# Seminar: Editing a Nanobody Against a DUF3846 Domain Protein

The target is a DUF3846 domain-containing protein from *Priestia aryabhattai*.

Target sequence, possibly one domain of the protein: MLKVIIVEPNEMPYVREIGDGLYCMRKIVGGYIECVNLGIGLTLVCNEEGKLNGLPPNRIVGGDVIAGTFFLTKREANTGDFVDLSELEIEMLMNDFCEFVIGR

Starting nanobody, numbered straight along the chain: EVQLVESGGGLVQAGDSLRLSCTASGRTISRDIVAWFRQAPGKEREFVSVINQVFEGTDYADSVRGRFSISADSAKNTVYLQMNSLKPEDTAVYYCAVGRNLASLILEDAGSYEHWGQGTQVTVSS

Predicted structure:
């Protein structure tokens, strides 16, 4: 199980424990996953073809519109393994990802 | 609001080391994304290194990886850049910058950062 932050279109972010296998990740984003490295160990996991498949606009992250549900997770620098977010990391991410794009 | 003051620059020879400091005043930067950028004469500012103390995460430009090390001292509200094995190509004005929001920042993009220090000159002679 992996503690992540789920971000759905037009919803406030929320914490969830999810299965850490590819199957569970694909179910959350609704298709094949794309991992976007935001730096400092932070990774955004979204639908690889979300815009092409007409998923709703969700958030602007790093100047790019992310379509559909995505989740935020942390990767260990040496191993690349997904790891749990700490309470401080959750607090920071919840604050930073609370603004949403009006969906179309 | 936050003010950033860089220090520790100077004239050194190739192979030498220098340690830069970025000290903040006006507020605590221990939760901020803090980066070093540099600008050589006639060139654009380029990313050097970044740290966030909450994530305990660091990243480096490929050109400095293995030679430079970024760290922080939260008690002093200060971020450091240890620069080892300096080369003439490292000659630049080095700037400290802070960013507020992980959703809006592109960590390697100078335009993403809101507050900047005035810079400190590092000159590496051959």

Everything you'll hear about structure or binding was computed from models, not measured, so take each effect as a prediction.

## I33→K

We began in CDR1. I33 made only slight contact with the target's M92, a helix residue. The mutation swapped this greasy side chain for a long, positively charged one.

In the I33→K variant, the binder's predicted hold on the target was far weaker, so the starting design remained the baseline. The model couldn't settle on a placement for K33. A likely reason is that a charge sat poorly where an oily side chain had been.

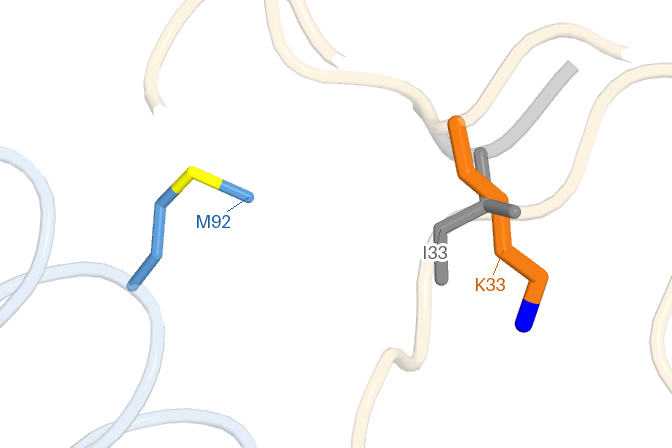
I33→K, with the old binder side chain in gray, the new one in orange and the target's M92 in blue. The close-ups each come from a single predicted structure, whose polar contacts are dashed; some don't hold up in repeat predictions, and the text doesn't count them.

## L102→N and I106→Q

Next came two CDR3 mutations. L102 rested against the target's L42 and M92, while its backbone hydrogen-bonded to D96. I106 sat against G62, in a loop. Both became polar amides.

If the binder was edited this way, the prediction was that it would bind far less strongly. The baseline stood. Neither new residue had a dependable modeled position, so there were no new contacts to read. Perhaps the amides gave up too much hydrophobic contact, but the pair can't be split.

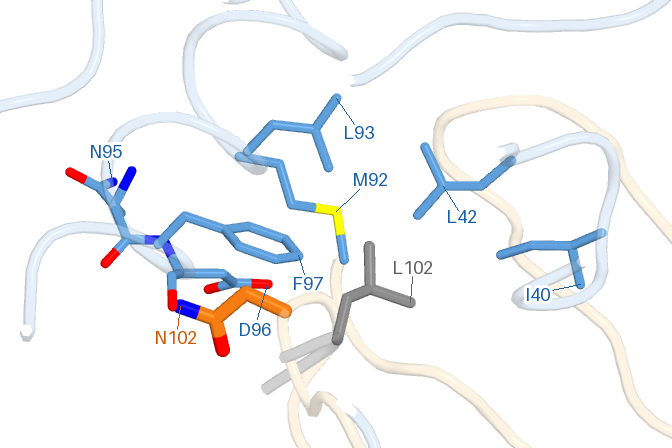
L102→N, laid onto the earlier design's pose, near the target's L42, M92 and D96.

## R31→S and F55→Y

This round paired CDR1 with CDR2. R31 formed a salt bridge with the target's E91. F55 lay among I40, L42, E89, M92 and L93, and its backbone hydrogen-bonded to K74. Serine removed the charge at 31; tyrosine kept the ring at 55 but added a hydroxyl.

The pair seemed, by prediction, to diminish affinity severely, and we kept the baseline. The model gave no trustworthy placement for either residue. Losing the positive charge opposite E91 may have contributed, though the tyrosine could equally be to blame.

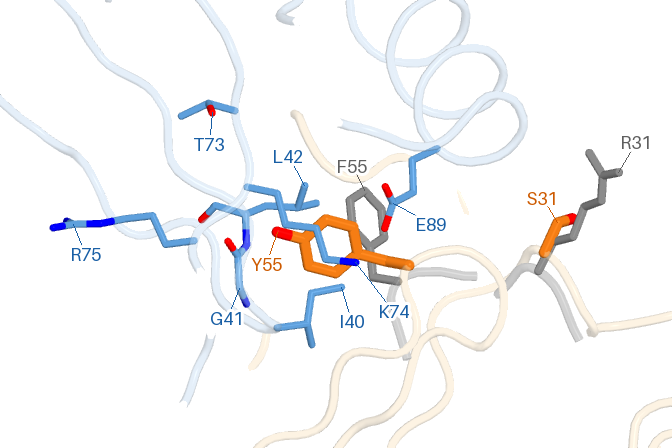
F55→Y and R31→S, with target residues including I40, L42, K74 and E89.

## I33→V and L107→I

We returned to position 33 with a gentler change, trimming isoleucine to valine. I33 still had its slight contact with M92. In CDR3, L107, which lay against the target's G39, became isoleucine, a side chain of the same size but different shape.

Following I33→V and L107→I, predicted binding to the target was enhanced, and both mutations entered the baseline. V33 now made light contact with I40, and I107 touched L38, G39 and I40 lightly. L102 shifted from M92 toward D96. These contacts don't explain the gain, and we can't say which mutation earned it.

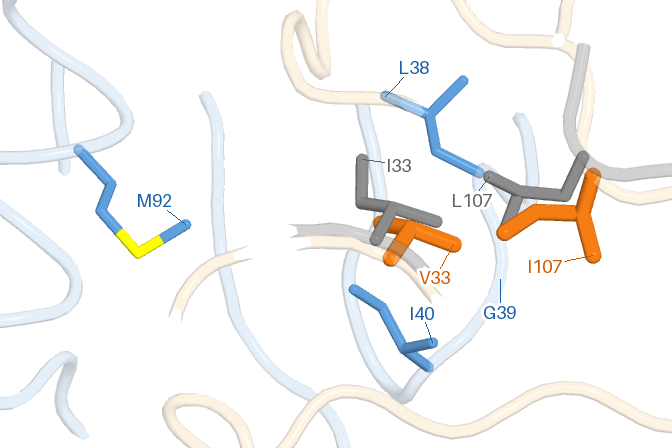
L107→I and I33→V, beside the target's L38, G39, I40 and M92.

## V33→F and A103→T

From the new baseline, we enlarged V33, then in light contact with I40, to phenylalanine. In CDR3, A103 shared a backbone-to-backbone hydrogen bond with G62 and rested on F97. It became threonine, slightly larger and polar.

With V33→F and A103→T installed, the binder was predicted to prove an inferior one, so neither was kept. Yet F33 made fuller contact with I40, and T103 kept its predecessor's contacts. L102 moved from D96 to F97. Nothing in that list clearly accounts for the loss.

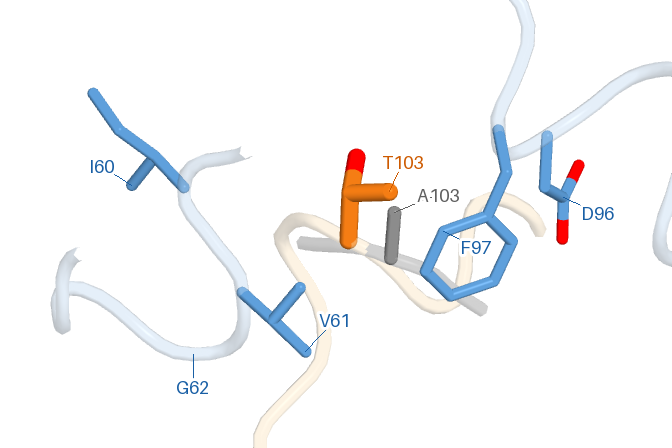
A103→T, with the target's I60, V61, G62, D96 and F97.

## V33→W and L105→H

Position 33 then received something bigger still, tryptophan. V33 had its light touch on I40. Alongside it, L105 in CDR3, in slight contact with G62, became histidine.

In the V33→W and L105→H variant, the binder's predicted hold on the target was far weaker. The baseline was unchanged. W33 did reach I40 and L42, but H105 had no lasting contact and L102 let go of L42. One inference is that the bulky ring displaced L102, though the histidine was there too.

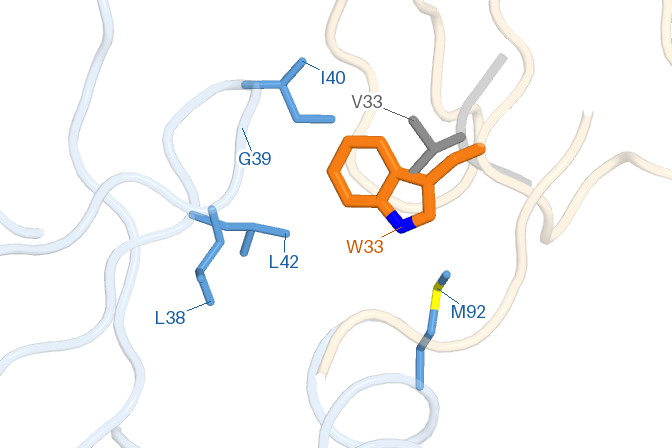
V33→W, with the target's L38, G39, I40, L42 and M92.

## F55→V and S104→K

Back in CDR2, F55 contacted I40, L42, E89 and L93, with its backbone bond to K74. Valine replaced it. In CDR3, S104, just grazing G62, became lysine.

If the binder carried this pair, it was predicted to bind far less strongly, and we set both aside. V55 reached only E89 and M92, and the backbone bond to K74 was gone. K104 lightly met G62 and E99. Valine was probably too small to fill the space the phenyl ring had occupied, although lysine's share is unknown.

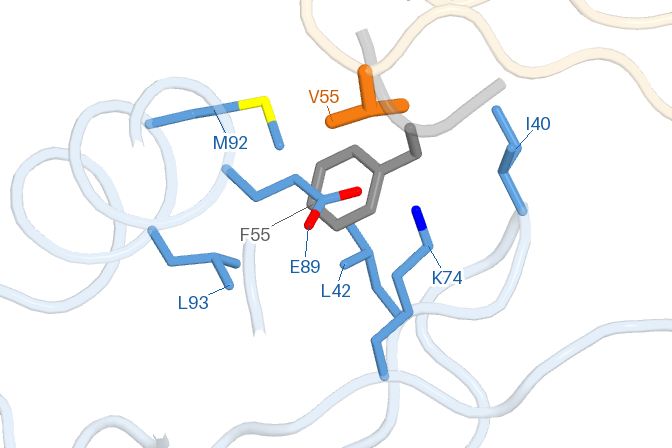
F55→V, with target residues including I40, L42, K74, M92 and L93.

## A103→L and S104→T

Two CDR3 neighbors changed together. A103 still had its backbone bond to G62 and its contact with F97; leucine made it larger and greasier. S104, lightly against G62, became threonine.

The pair seemed, by prediction, to diminish affinity, so the baseline held. L103 kept the G62 bond and touched both D96 and F97, while T104 brushed F100. Farther away, the salt bridge between R31 and E91 disappeared. Its loss may have mattered, but the model doesn't show what caused it.

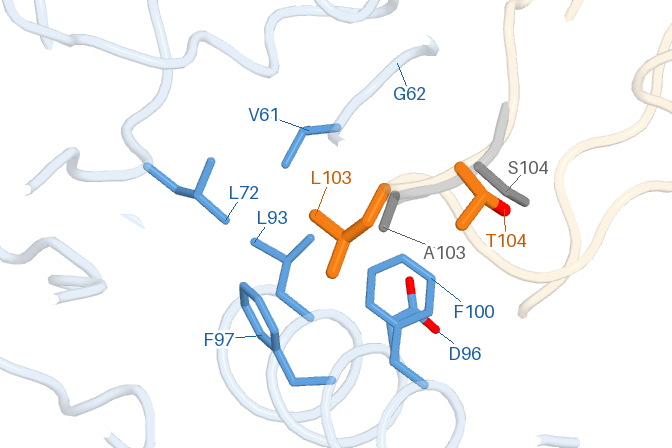
A103→L and S104→T, with target residues including G62, D96, F97 and F100.

## R31→L and N52→W

Here R31, salt-bridged to E91, became leucine. N52 in CDR2, resting against I40, became tryptophan.

Following R31→L and N52→W, predicted binding to the target was sharply reduced, and neither was carried forward. No reliable position emerged for either side chain. Leucine can't replace arginine's charge opposite E91, which may be part of the story; the large tryptophan may be another.

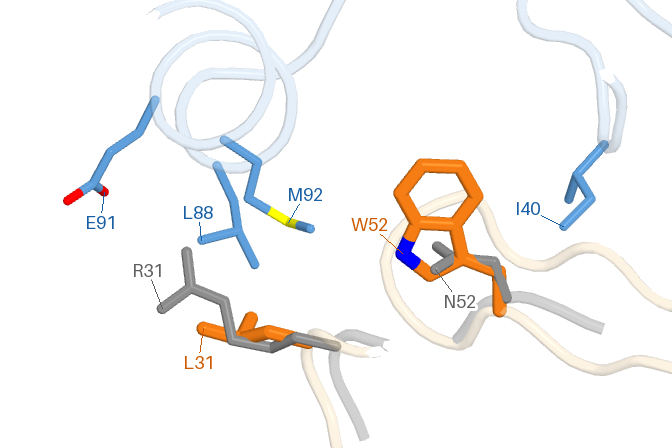
N52→W and R31→L, with the target's I40, L88, E91 and M92.

## N52→L

This round tested position 52 alone. N52 lay against I40, and leucine offered a similar size without the polar amide.

With N52→L installed, the binder was predicted to prove an inferior one, and asparagine stayed. That's a puzzle, because L52 touched both I40 and M92, L102 gained M92, and I107 gained fuller contact with I40. V54 did lose E89. The contacts alone don't explain the result.

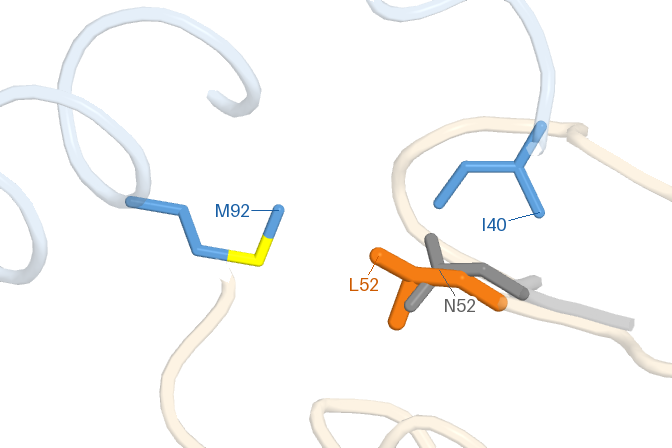
N52→L, beside the target's I40 and M92.

## A103→Q

We then made a single change at 103. Alanine had the backbone bond to G62 and contact with F97. Glutamine brought a longer, polar side chain.

In the A103→Q variant, the binder's predicted hold on the target was stronger, and Q103 joined the baseline. It kept the G62 bond, touched R59, V61, F97 and E99, and its side chain hydrogen-bonded to the backbones of I60, C98 and E99. L102 moved from L42 to M92. The likely benefit is an amide that could satisfy polar backbone groups while its length added contact.

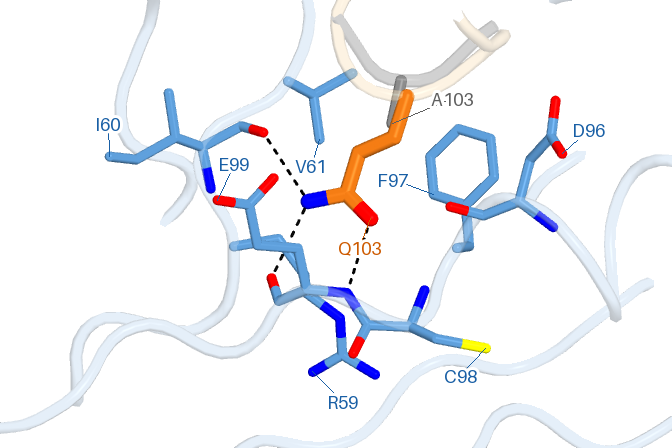
A103→Q, with target residues including R59, I60, V61, C98 and E99.

## V33→I and Q103→A

Both mutations restored residues from the starting design. V33 made light contact with I40, and Q103 had the broad set of contacts just described.

If the binder was edited back this way, it was predicted to bind less strongly, so V33 and Q103 stayed. I33 had no lasting contact. A103 retained the G62 bond and F97, but the side-chain hydrogen bonds vanished. That loss is a reasonable explanation, although V33→I may have added to it.

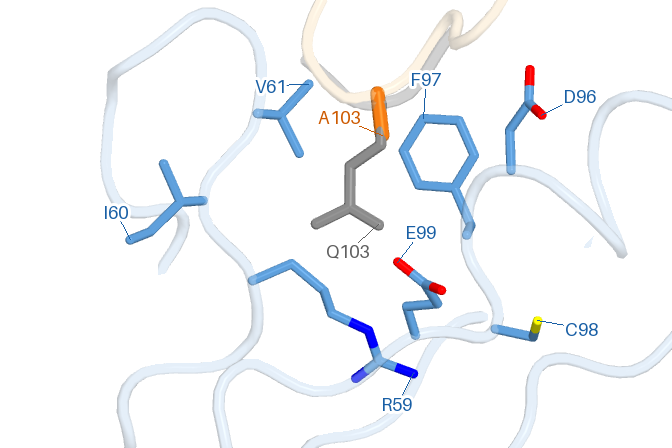
Q103→A, with target residues including R59, I60, V61, C98 and E99.

## Q103→G

Now Q103, with all those contacts, became glycine, which has no side chain beyond a hydrogen.

Q103→G seemed, by prediction, to diminish affinity severely. The baseline remained. Only the backbone bond to G62 survived at 103, while L102 regained L42. Glycine simply had no side chain to make the glutamine's contacts, which probably explains much of the drop.

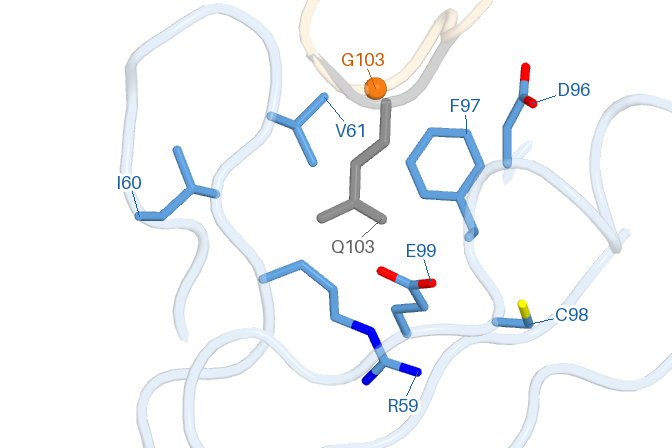
Q103→G, with target residues including R59, I60, V61, C98 and E99.

## N52→L and Q103→I

Leucine came back at 52, where N52 met I40. This time Q103, with its side-chain hydrogen bonds, became isoleucine.

Following N52→L and Q103→I, predicted binding to the target was sharply reduced, and we carried neither forward. L52 touched I40 and M92; I103 kept the G62 bond and met V61, L93, D96 and F97. Isoleucine couldn't make the side-chain hydrogen bonds, a plausible cause, but this pair alone couldn't assign blame.

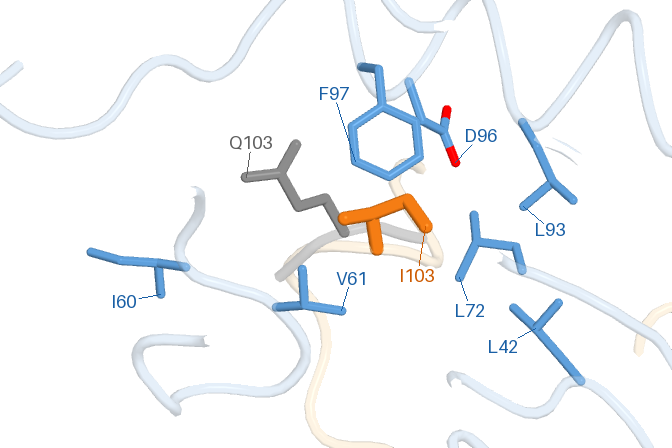
Q103→I from the paired variant, with target residues including I60, V61, L93, D96 and F97.

## Q103→I

So what did isoleucine do by itself? Q103 again began with its hydrogen bonds to the backbones of I60, C98 and E99.

With Q103→I installed, the binder was predicted to prove a far inferior one, and glutamine stayed. I103 kept the G62 bond and touched V61, D96 and F97. N101 gained a side-chain hydrogen bond to D96's backbone, but that evidently didn't compensate. A hydrophobic side chain probably left polar backbone groups without their partner.

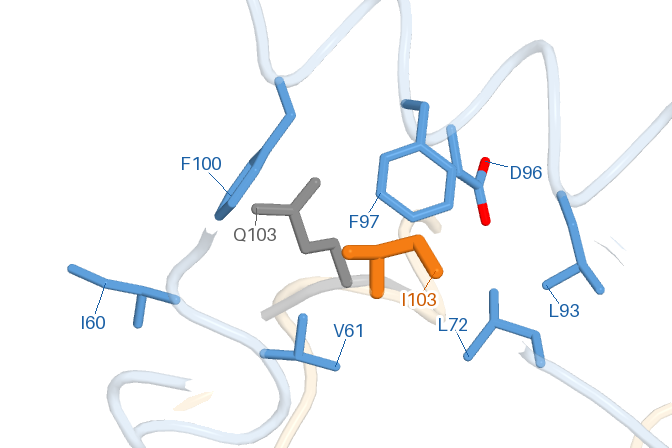
Q103→I as a single mutation, with target residues including I60, V61, D96 and F97.

## F55→L and I106→T

F55 was again surrounded by I40, L42, E89, M92 and L93, with its backbone bond to K74. Leucine replaced it. I106, against G62, became threonine.

In the F55→L and I106→T variant, the binder's predicted hold on the target was far weaker, so the baseline stood. L55 kept only E89 and M92, and the K74 bond disappeared. T106 lightly touched G62 and G63. Leucine may not have covered the ring's hydrophobic surroundings, but threonine could also have hurt.

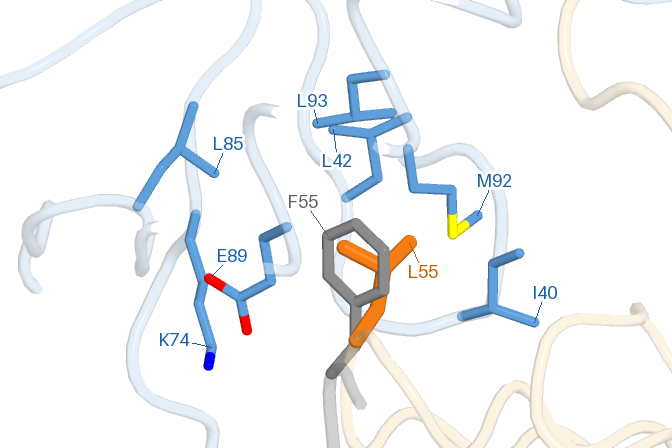
F55→L, with target residues including I40, L42, K74, M92 and L93.

## V54→S and G57→W

The last round stayed in CDR2. V54 contacted L88, E89 and M92, and G57 lightly touched I40. Serine made 54 small and polar; tryptophan made 57 very large.

If the binder carried both, it was predicted to bind far less strongly, and the baseline survived. Neither residue had a clear modeled position. Serine's polarity suited the L88 and M92 neighborhood poorly, perhaps, or the tryptophan was too bulky; the pair can't tell us.

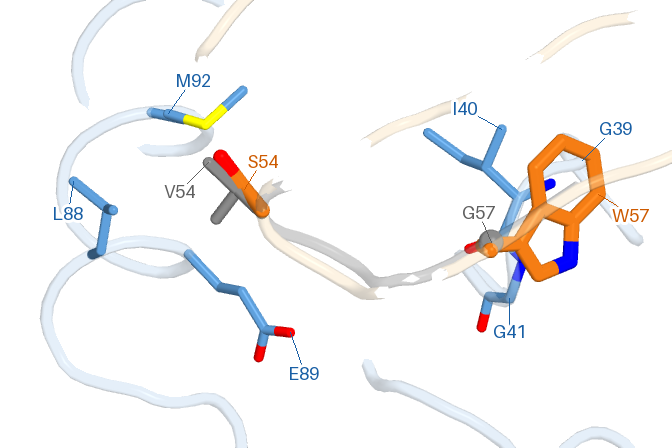
G57→W and V54→S, laid onto the earlier design's pose, near the target's I40, L88, E89 and M92.

## Where the design ended

The overall best combined I33→V, L107→I and A103→Q. It was predicted to bind far more strongly than the start, with moderate confidence in its modeled interface.

Final nanobody: EVQLVESGGGLVQAGDSLRLSCTASGRTISRDVVAWFRQAPGKEREFVSVINQVFEGTDYADSVRGRFSISADSAKNTVYLQMNSLKPEDTAVYYCAVGRNLQSLIIEDAGSYEHWGQGTQVTVSS

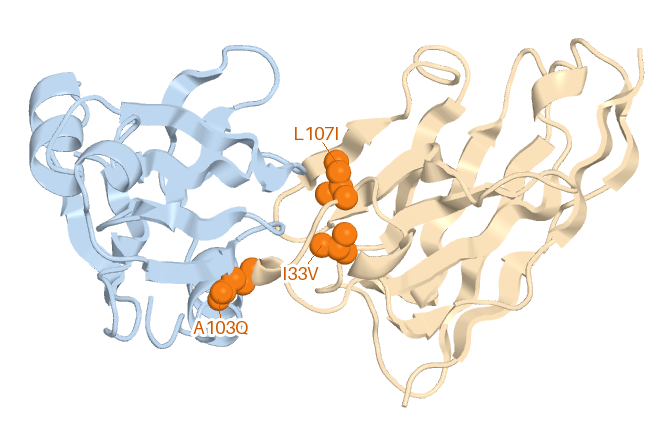
The whole final complex, with the target in pale blue, the binder in pale orange and the side chains that differ from the start as orange spheres.

## What this target wants from a binder

The clearest lesson is at 103. Beside I60, C98 and E99, the predictions favor glutamine: long enough to reach, and polar enough to hydrogen-bond to the target's backbone. Glycine and isoleucine each fell far short on their own. Alanine was weaker too, while threonine and leucine failed to improve on alanine in paired tests.

At 55, the predictions favor keeping phenylalanine among I40, L42, M92 and L93. Tyrosine, valine and leucine all accompanied large losses, though always with a second mutation. Hydrophobic residues at 54, 102 and 106 also look worth keeping, with the same caution.

At 31, arginine suits E91's negative charge; both neutral replacements came with large losses, again in pairs. At 52, asparagine is favored over leucine, even though leucine made more contacts.

Position 33 seems to want a modest hydrophobic side chain. Lysine alone was strongly disfavored, and the aromatic replacements did poorly in company. Valine with I107 is the favored combination, but their separate contributions remain unknown.

Overall, the predictions favor a greasy CDR2 surface, a positive charge facing E91 and a polar reach from 103. They warn against charge at 33, and against judging a mutation by its number of contacts alone.